Mutating a minibinder against a Pseudovibrio TetR family protein

A leucine sits on one of the target's helices, ringed by hydrophobic side chains from the binder. The target is a bacterial regulatory protein of the TetR family, from an unclassified Pseudovibrio, and the binder has 65 residues, with two helices and a trailing loop. Every structure and outcome here is a computed prediction, untested by experiment.

Target: MTEKTKLTALDWIKGGFRSLAANGPQSLKAEALARTLKVSKGSFYWHFKDVAALKRAMLDHWEQLATQQIIAQVDAGSPAPKQRLYDLIEIAASEVSLEYGATGVSAAIRNWAQFDDLAGAYMSKIDQRRLEYVEQLFSQIPQTQRHAKINSQILYSTLIGAQQLEEADQKACLKHTLNIMMSGNRPTPV

Starting binder: MTEEEQFKLAYDLNMDGLELIKEARESGAITDEEASKLVKKLRKVWNGVLRYFFPGFSLFSADDD

Here is the predicted structure of the unmutated complex.
């Protein structure tokens, strides 16, 4: 007998992410998750009042780990905005693997956000925070400051798009895009 | 202490550590190079925390270096 036969709230959150990635958001039900985790449904309600509470906990963890923590690492490591952009790409792209399904957790959360009001509100907040952070960095770099907003949108869109492509080299896509933006030698009248 | 309490503490300590490094760099108490080295070390510790709490969960861990 193992001490791990009793699940913690974190075990349910991890199971939720795995089920979301493998089976989609409709699999986020107490009965289905309990079956997958091989425990009773009553065990779920010991930790969460309802499925909405689990969904909120999952989204809180995603926001903290995939956005807040990453920005804090980048801000602490270098004061130079150009170096911060390259550091951000290294950190953000180094976790991209489709271990638990065809779409991975990041892509699964974005799909979930299209059909769920709570996930949608979280994704909108996260998108805005990420876009503002990246735009702020571009605005501090002479080569990119004139186009900071659109460059932020292009770079972030590149990440989102690469996450949907199973064979894409996300880091290479992001680095190539950023290198083009930093080269800035193309004559553009407007 | 429950597992989720342990994770929350580790997360908060990591965030506090990153903020202290940032403040020390901004005040001039450490150099930019020293701050970069400290952040790299703290990232390795953080990756270990993620591997402990989320084993096999690619979302929250990286195989750096």
């Amino acid at each position: 007998m193992t001490e791990k036969t009793k699940l913690t709230a974190l075990d349910w959150i991890k199971g939720g992410f795995r089920s979301l990635a493998a089976n989609g958001p409709q699999s986020l039900k107490a009965e289905a998750l309990a079956r997958t985790l091989k425990v009773s449904k009553g065990s779920f309600y010991w930790h969460f009042k309802d499925v909405a509470a689990l969904k909120r906990a999952m989204l809180d963890h995603w926001e903290q780990l995939a956005t807040q923590q990453i920005i804090a690492q980048v801000d602490a490591g270098s004061p130079a905005p150009k170096q911060r952009l390259y550091d951000l790409i290294e950190i953000a792209a180094s976790e991209v693997s489709l271990e638990y399904g065809a779409t991975g957790v990041s892509a699964a959360i974005r799909n979930w956000a299209q059909f769920d009001d709570l996930a949608g509100a979280y994704m909108s907040k996260i998108d805005q925070r990420r876009l503002e952070y990246v735009e702020q960095l571009f605005s501090q770099i002479p080569q990119t400051q004139r186009h900071a907003k659109i460059n932020s949108q292009i770079l972030y869109s590149t990440l989102i798009g690469a996450q949907q492509l199973e064979e894409a080299d996300q880091k290479a896509c992001l680095k190539h895009t950023l290198n083009i933006m930093m080269s800035g030698n193309r004559p553009t009248p407007v | 202490m429950t597992e989720e309490e342990q994770f929350k503490l580790a997360y908060d300590l990591n965030m506090d550590g990153l903020e202290l490094i940032k403040e020390a760099r901004e005040s001039g108490a450490i150099t930019d190079e020293e701050a970069s080295k400290l952040v790299k070390k703290l990232r390795k510790v953080w990756n270990g925390v993620l591997r402990y709490f989320f084993p096999g969960f690619s979302l929250f861990s990286a195989d750096d270096d």

That leucine is target L65. The binder's helices lie along the target from H61 to P79, while its loop reaches target K14, F17 and Y100. Each step mutates the current lead, the best binder so far.

Step 1. Would I regret ordering F53Y with S58F?

Result: No, predicted binding improves, and both mutations carry forward. Binder Y53 keeps the old contact with target L10 and backbone hydrogen bond to K14. In the loop, F58 trades serine's contact with target E99 for L65, A66 and E95. Burying a ring there plausibly helps, though the pair shares the credit.

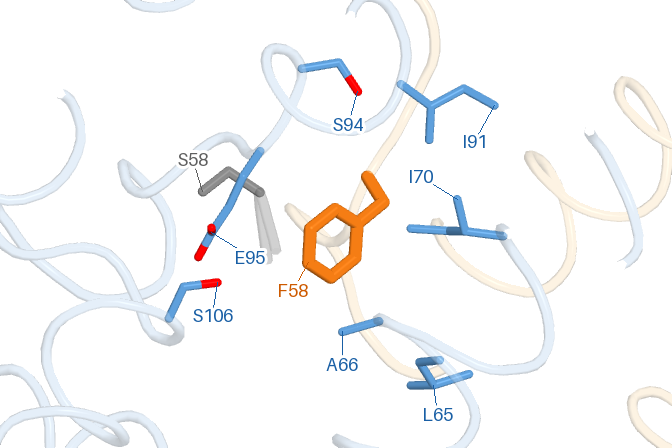
S58F near target L65, A66 and E95, with the old binder overlaid on the new pose, the old side chain gray, the new orange and target residues blue. Throughout, dashed lines are the polar contacts of just the one model drawn; only those that persist from model to model count as bonds in the text.

Step 2. Claim: S36R with F54M beats the current lead. Agree or disagree?

Result: Disagree; predicted binding is about equal, so the lead stays. Binder S36 only grazes target G77, whereas arginine reaches a salt bridge with D87. Binder M54 keeps target L10 and K14 but swaps H61 and L65 for F17. A gain and a loss may be cancelling.

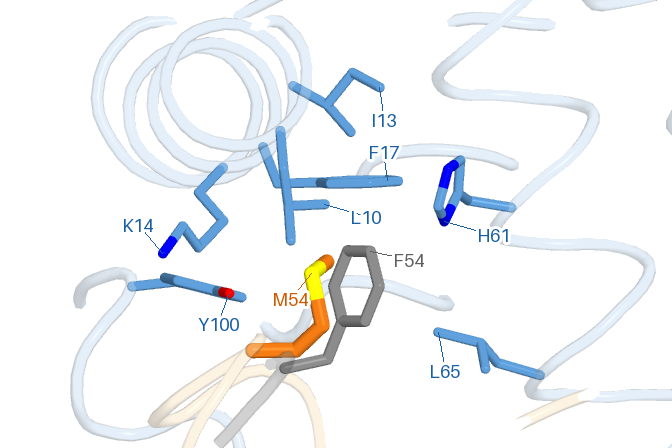
F54M among target L10, K14, F17, H61 and L65.

Step 3. What do E3K, E4H and F7I do to affinity?

Result: They lower predicted affinity sharply and are dropped. In the lead's first helix, E3 forms a salt bridge with target K4, E4 hardly engages, and F7 rests on target H61 and L65. The variant cannot be placed reliably, so blaming the reversed charge or lost ring is conjecture.

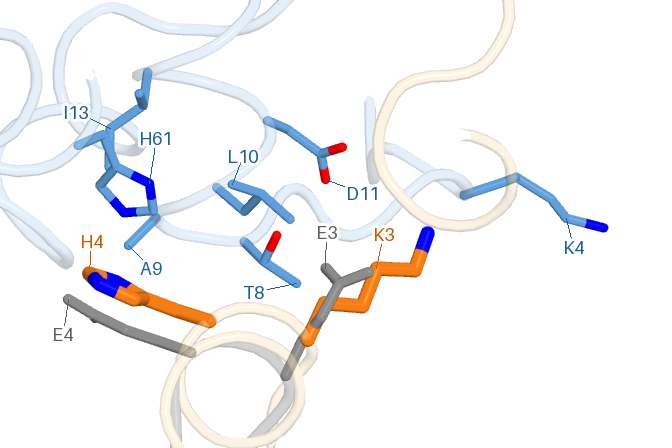
E3K and E4H near target K4, T8, L10 and D11.

Step 4. Consider V39I with P55F. Does the pair raise, lower or preserve binding?

Result: It lowers predicted binding greatly, and the lead stands. In the second helix, V39 fits against target A76 and G77; isoleucine keeps only A76. Binder P55 brushes target E99 and Y100, while phenylalanine finds no stable partner. The binder shifts, perhaps from crowding or a reshaped loop.

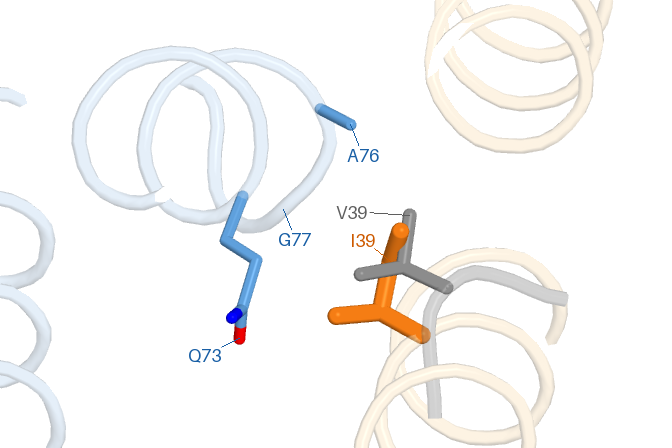
V39I beside target Q73, A76 and G77.

Step 5. Are F54L and F57Q an order I'd regret?

Result: Probably; modelled binding gets worse, so neither is kept. Binder L54 loses target H61 and L65 while picking up Y100. Binder F57 covers target F17, L65, Y100 and V105, but glutamine retains only Y100. A polar amide seems a poor match for that greasy surface.

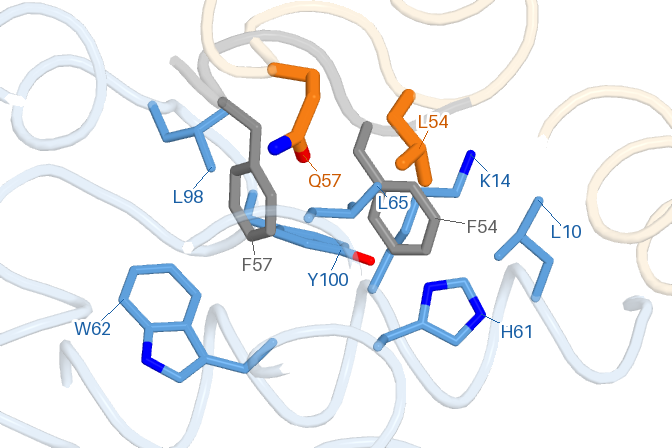
F54L and F57Q near target L10, K14, L65 and Y100.

Step 6. Claim: the K22F and F54L variant is the better binder. Agree or disagree?

Result: Disagree; it is predicted to bind far worse and is discarded. Binder F22 adds target D75 to lysine's A76 contact, but removes a positive charge beside that acid. Binder L54 merely skims target L10, K14 and L65, where phenylalanine sits snugly. Either change could be responsible.

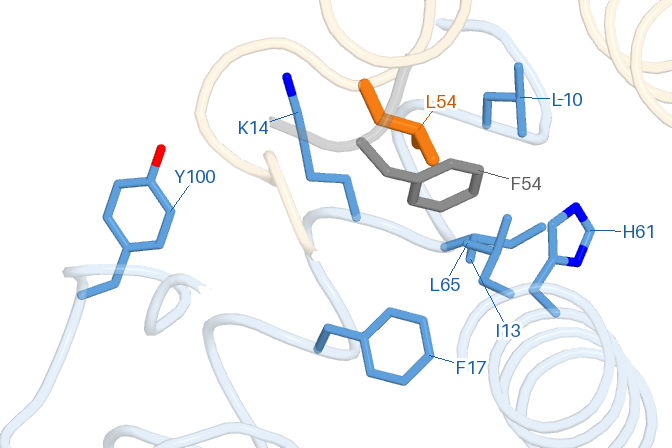
F54L among target L10, K14, H61 and L65.

Step 7. What happens to affinity with D32N and F57L?

Result: Computed affinity is about unchanged, and so the lead stays. Binder N32 touches target P79 just as aspartate does. Binder L57 keeps target Y100 and V105 but loses F17 and L65, while binder L59 gains a backbone hydrogen bond with target V96. Position 57 apparently can manage without a ring.

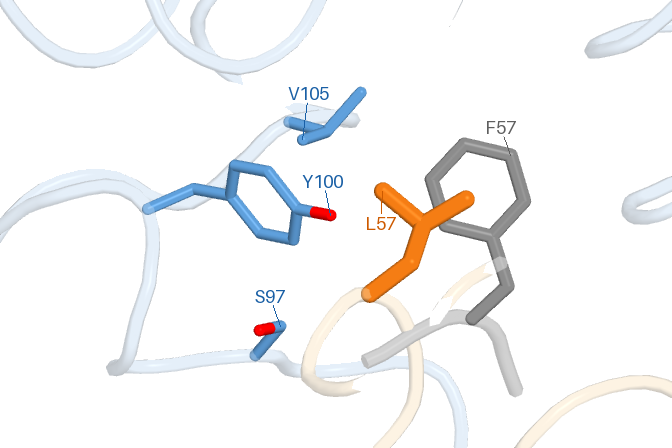
F57L near target S97, Y100 and V105, with the old binder overlaid on the new pose.

Step 8. Consider K22E with G56H. Is binding raised, lowered or preserved?

Result: Lowered severely in the prediction, so both are dropped. In the lead, K22 lies on target A76 and G56 just brushes target V96. The variant has no trustworthy placement to explain the loss. Glutamate might repel nearby target D75, or the loop might need glycine's flexibility.

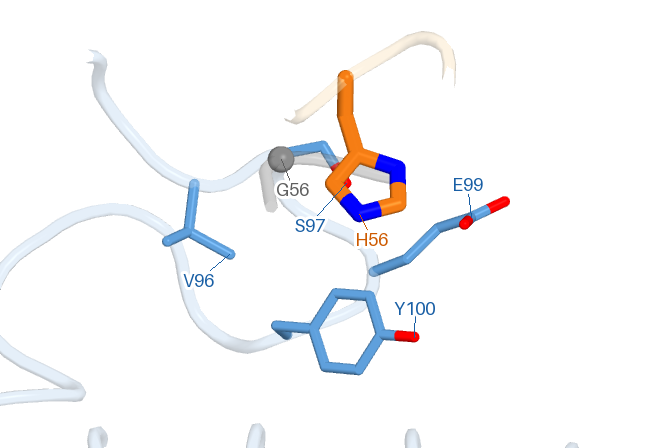
G56H near target V96, S97, E99 and Y100.

Step 9. Would I be sorry to order M15W, L18Y and Y52F?

Result: Probably; predicted binding is much worse, and the lead holds. Binder W15 keeps target Q68 and A72 but loses Q69. Binder Y18 meets target A72, Q73 and A76 as leucine does, and position 52 stays off the interface. These small contact changes explain little, though big rings may fit poorly over the target's alanines.

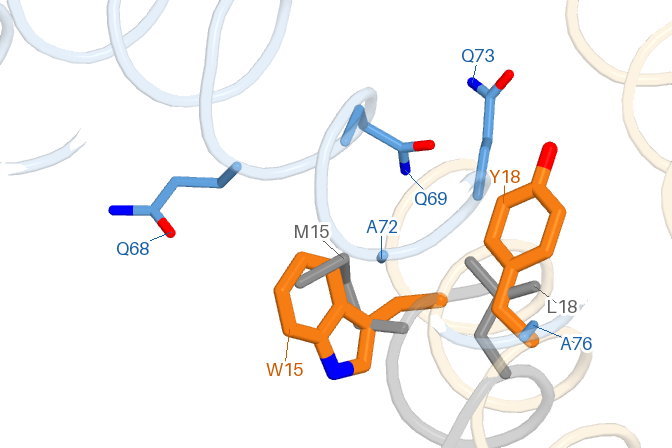
L18Y and M15W along target Q68, Q69, A72, Q73 and A76.

Step 10. Claim: Y53F with F58Y improves on the current lead. Agree or disagree?

Result: Disagree; it is expected to bind worse and is set aside. Binder position 53 keeps its contacts, but Y58 leaves target L65, A66 and E95 for V96, where it makes a backbone hydrogen bond. The added hydroxyl may be unwelcome where phenylalanine sits.

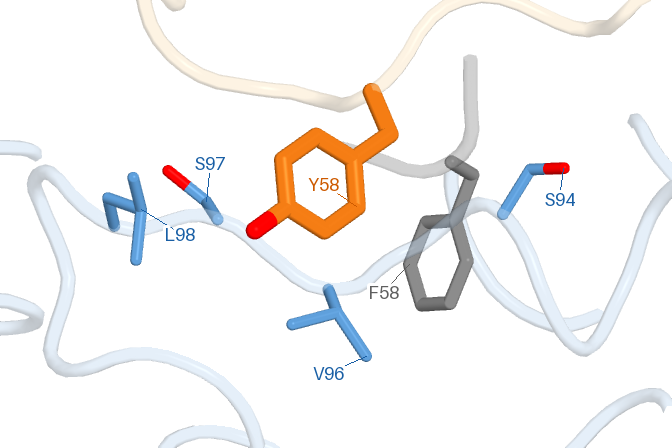
F58Y near target S94, V96 and L98, with the old binder overlaid on the new pose.

Step 11. What do Y11F and F58P do to affinity?

Result: They lower modelled affinity, and neither carries forward. Binder F11 retains tyrosine's contacts with target Q64 and Q69. Binder P58 holds only target E95, giving up L65 and A66, and neighbouring binder F57 leaves target F17 and V105. Proline probably cannot fill the space the aromatic ring vacates.

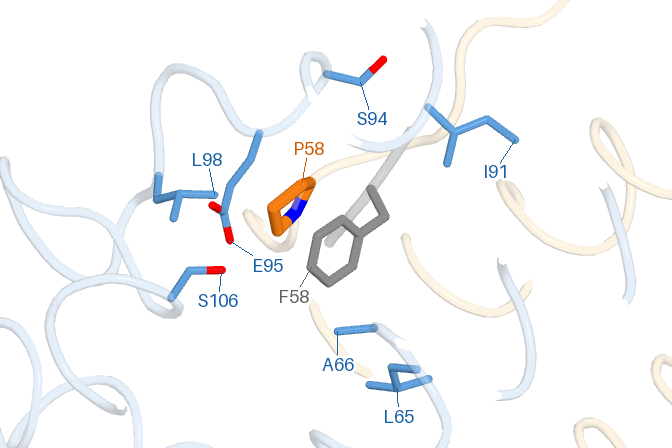
F58P near target L65, A66 and E95.

Step 12. Consider E3K, F7Y and W46F. Do they raise, lower or preserve binding?

Result: They lower predicted binding, leaving the lead in place. Binder K3 loses the salt bridge to target K4 and hydrogen bond to T8. Binder Y7 trades target L65 for L10, and binder F46 cannot donate tryptophan's hydrogen bond to target Q69. The lost polar contacts may add up.

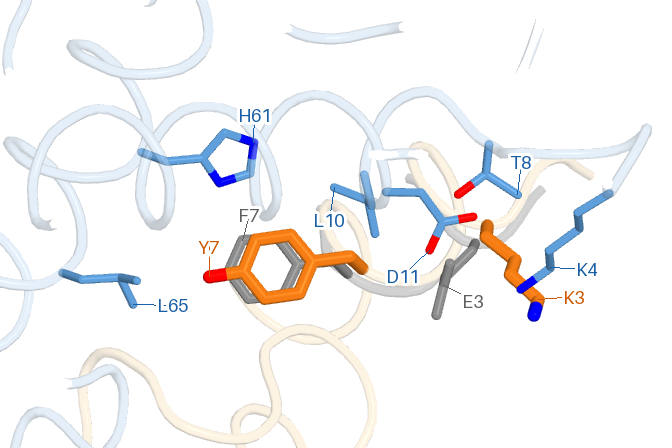
E3K and F7Y near target K4, T8, L10, H61 and L65.

Step 13. Would I regret ordering S36R, W46M and S61A?

Result: No, predicted binding improves, making this the current lead. Where serine barely reaches, binder R36 lies against target G77, hydrogen bonds to S78 and pairs with D87. Binder M46 still touches target Q69 but loses tryptophan's hydrogen bond and L65 contact, while binder position 61 remains peripheral. The salt bridge is a tempting explanation, but it also appears in step 2, alongside F54M, without a net gain.

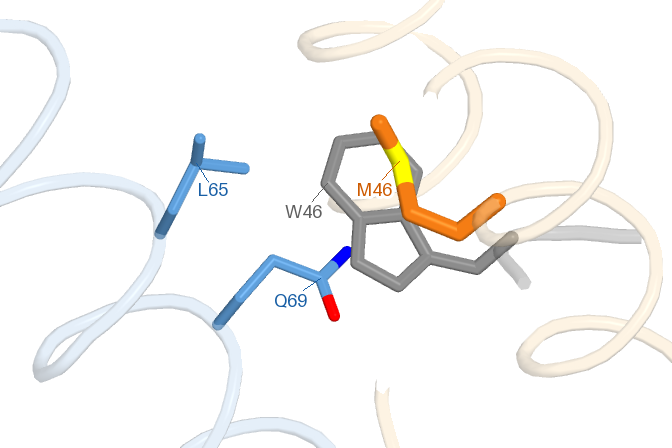
W46M beside target L65 and Q69.

Step 14. Claim: Y11W with N14Y makes a better binder. Agree or disagree?

Result: Disagree; computed binding is far worse, so both are dropped. Binder W11 hydrogen bonds to the side chain of target Q64 instead of its backbone. Binder Y14 keeps asparagine's bond to target Q69 and adds Q73. However, binder R43, M46 and L50 lose their respective contacts with target I91, Q69 and L65, suggesting the larger rings prop the second helix away.

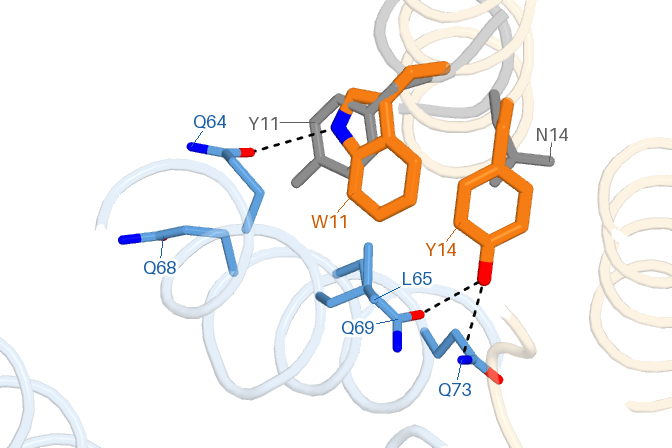
Y11W and N14Y along target Q64, L65, Q69 and Q73.

Step 15. How does affinity respond to Y11E, R43E and G56K?

Result: Predicted affinity falls steeply, and the lead stays. In the lead, Y11 covers target Q64, L65 and Q69, R43 hydrogen bonds to target Q73 and touches I91, and G56 lies lightly against a target loop. The variant finds no dependable pose, so the effect of each new charge is unknown.

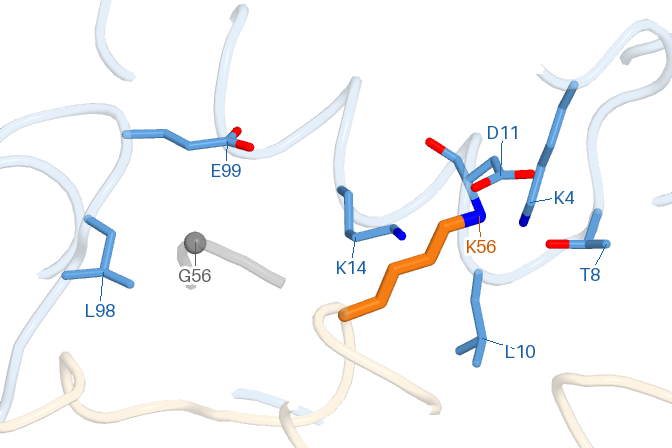
G56K with target K14, L98 and E99, the variant overlaid on the earlier design's pose.

Step 16. Consider K8Q with F57I. Does binding rise, fall or hold?

Result: It rises in the prediction, and both mutations are kept. Binder Q8 grazes target H61 and Q64, where lysine has no lasting contact. Binder I57 keeps target F17 but turns from Y100 and V105 to K14 and R18. Binder P55 gains a backbone hydrogen bond to target R18, and binder F58 reaches target F17. A better seated loop is a plausible cause.

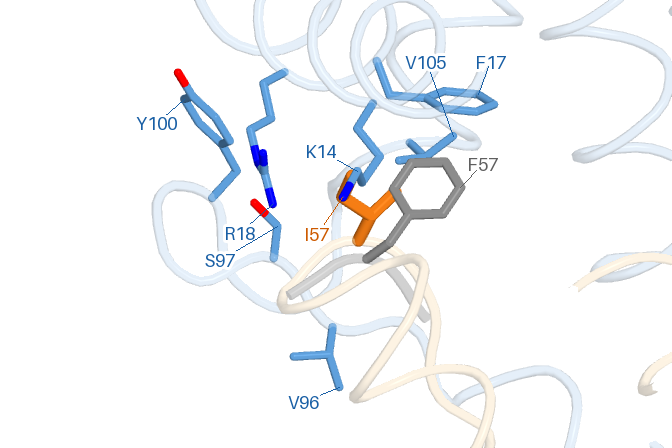
F57I among target K14, F17, R18, Y100 and V105.

The best design overall carries K8Q, S36R, W46M, F53Y, F57I, S58F and S61A. It is predicted to bind far better than the start, with a confidently modelled interface.

Final binder: MTEEEQFQLAYDLNMDGLELIKEARESGAITDEEARKLVKKLRKVMNGVLRYYFPGIFLFAADDD

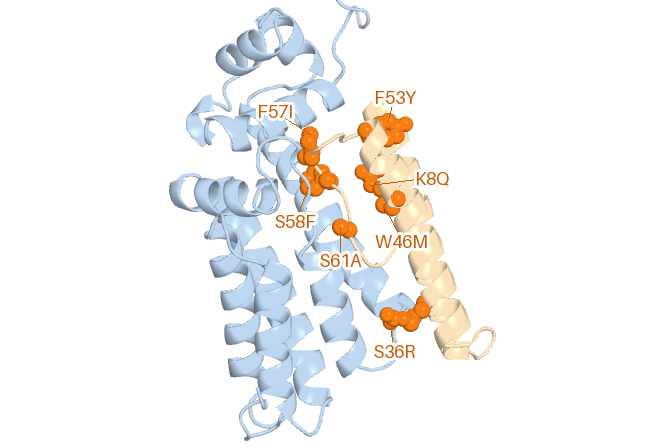
The final complex, with the target pale blue, the binder pale orange and side chains that differ from the start as orange spheres.

What does this target want? Because mutations come in groups, lessons about single positions are inferences. The predictions favor a hydrophobic binder loop: phenylalanine at 54 against target L10, K14, F17 and H61, phenylalanine at 58 against target F17, W62, L65 and V105, and a nonpolar residue such as isoleucine at 57. Along the helices, they favor binder F7 and Y11 around target L65, with the moderately sized M15, L18 and V39 over target A72 and A76. Polar partners complete the fit: binder E3 with target K4, binder N14 with target Q69, binder R43 with target Q73, and binder R36 with target D87.

The predictions disfavor variants with reversed charges at binder positions 3, 22 or 43, extra bulk at 11, 14, 15, 18 or 39, or replacements for the loop's P55 and G56. They also argue against leucine at 54, glutamine at 57, and tyrosine or proline at 58.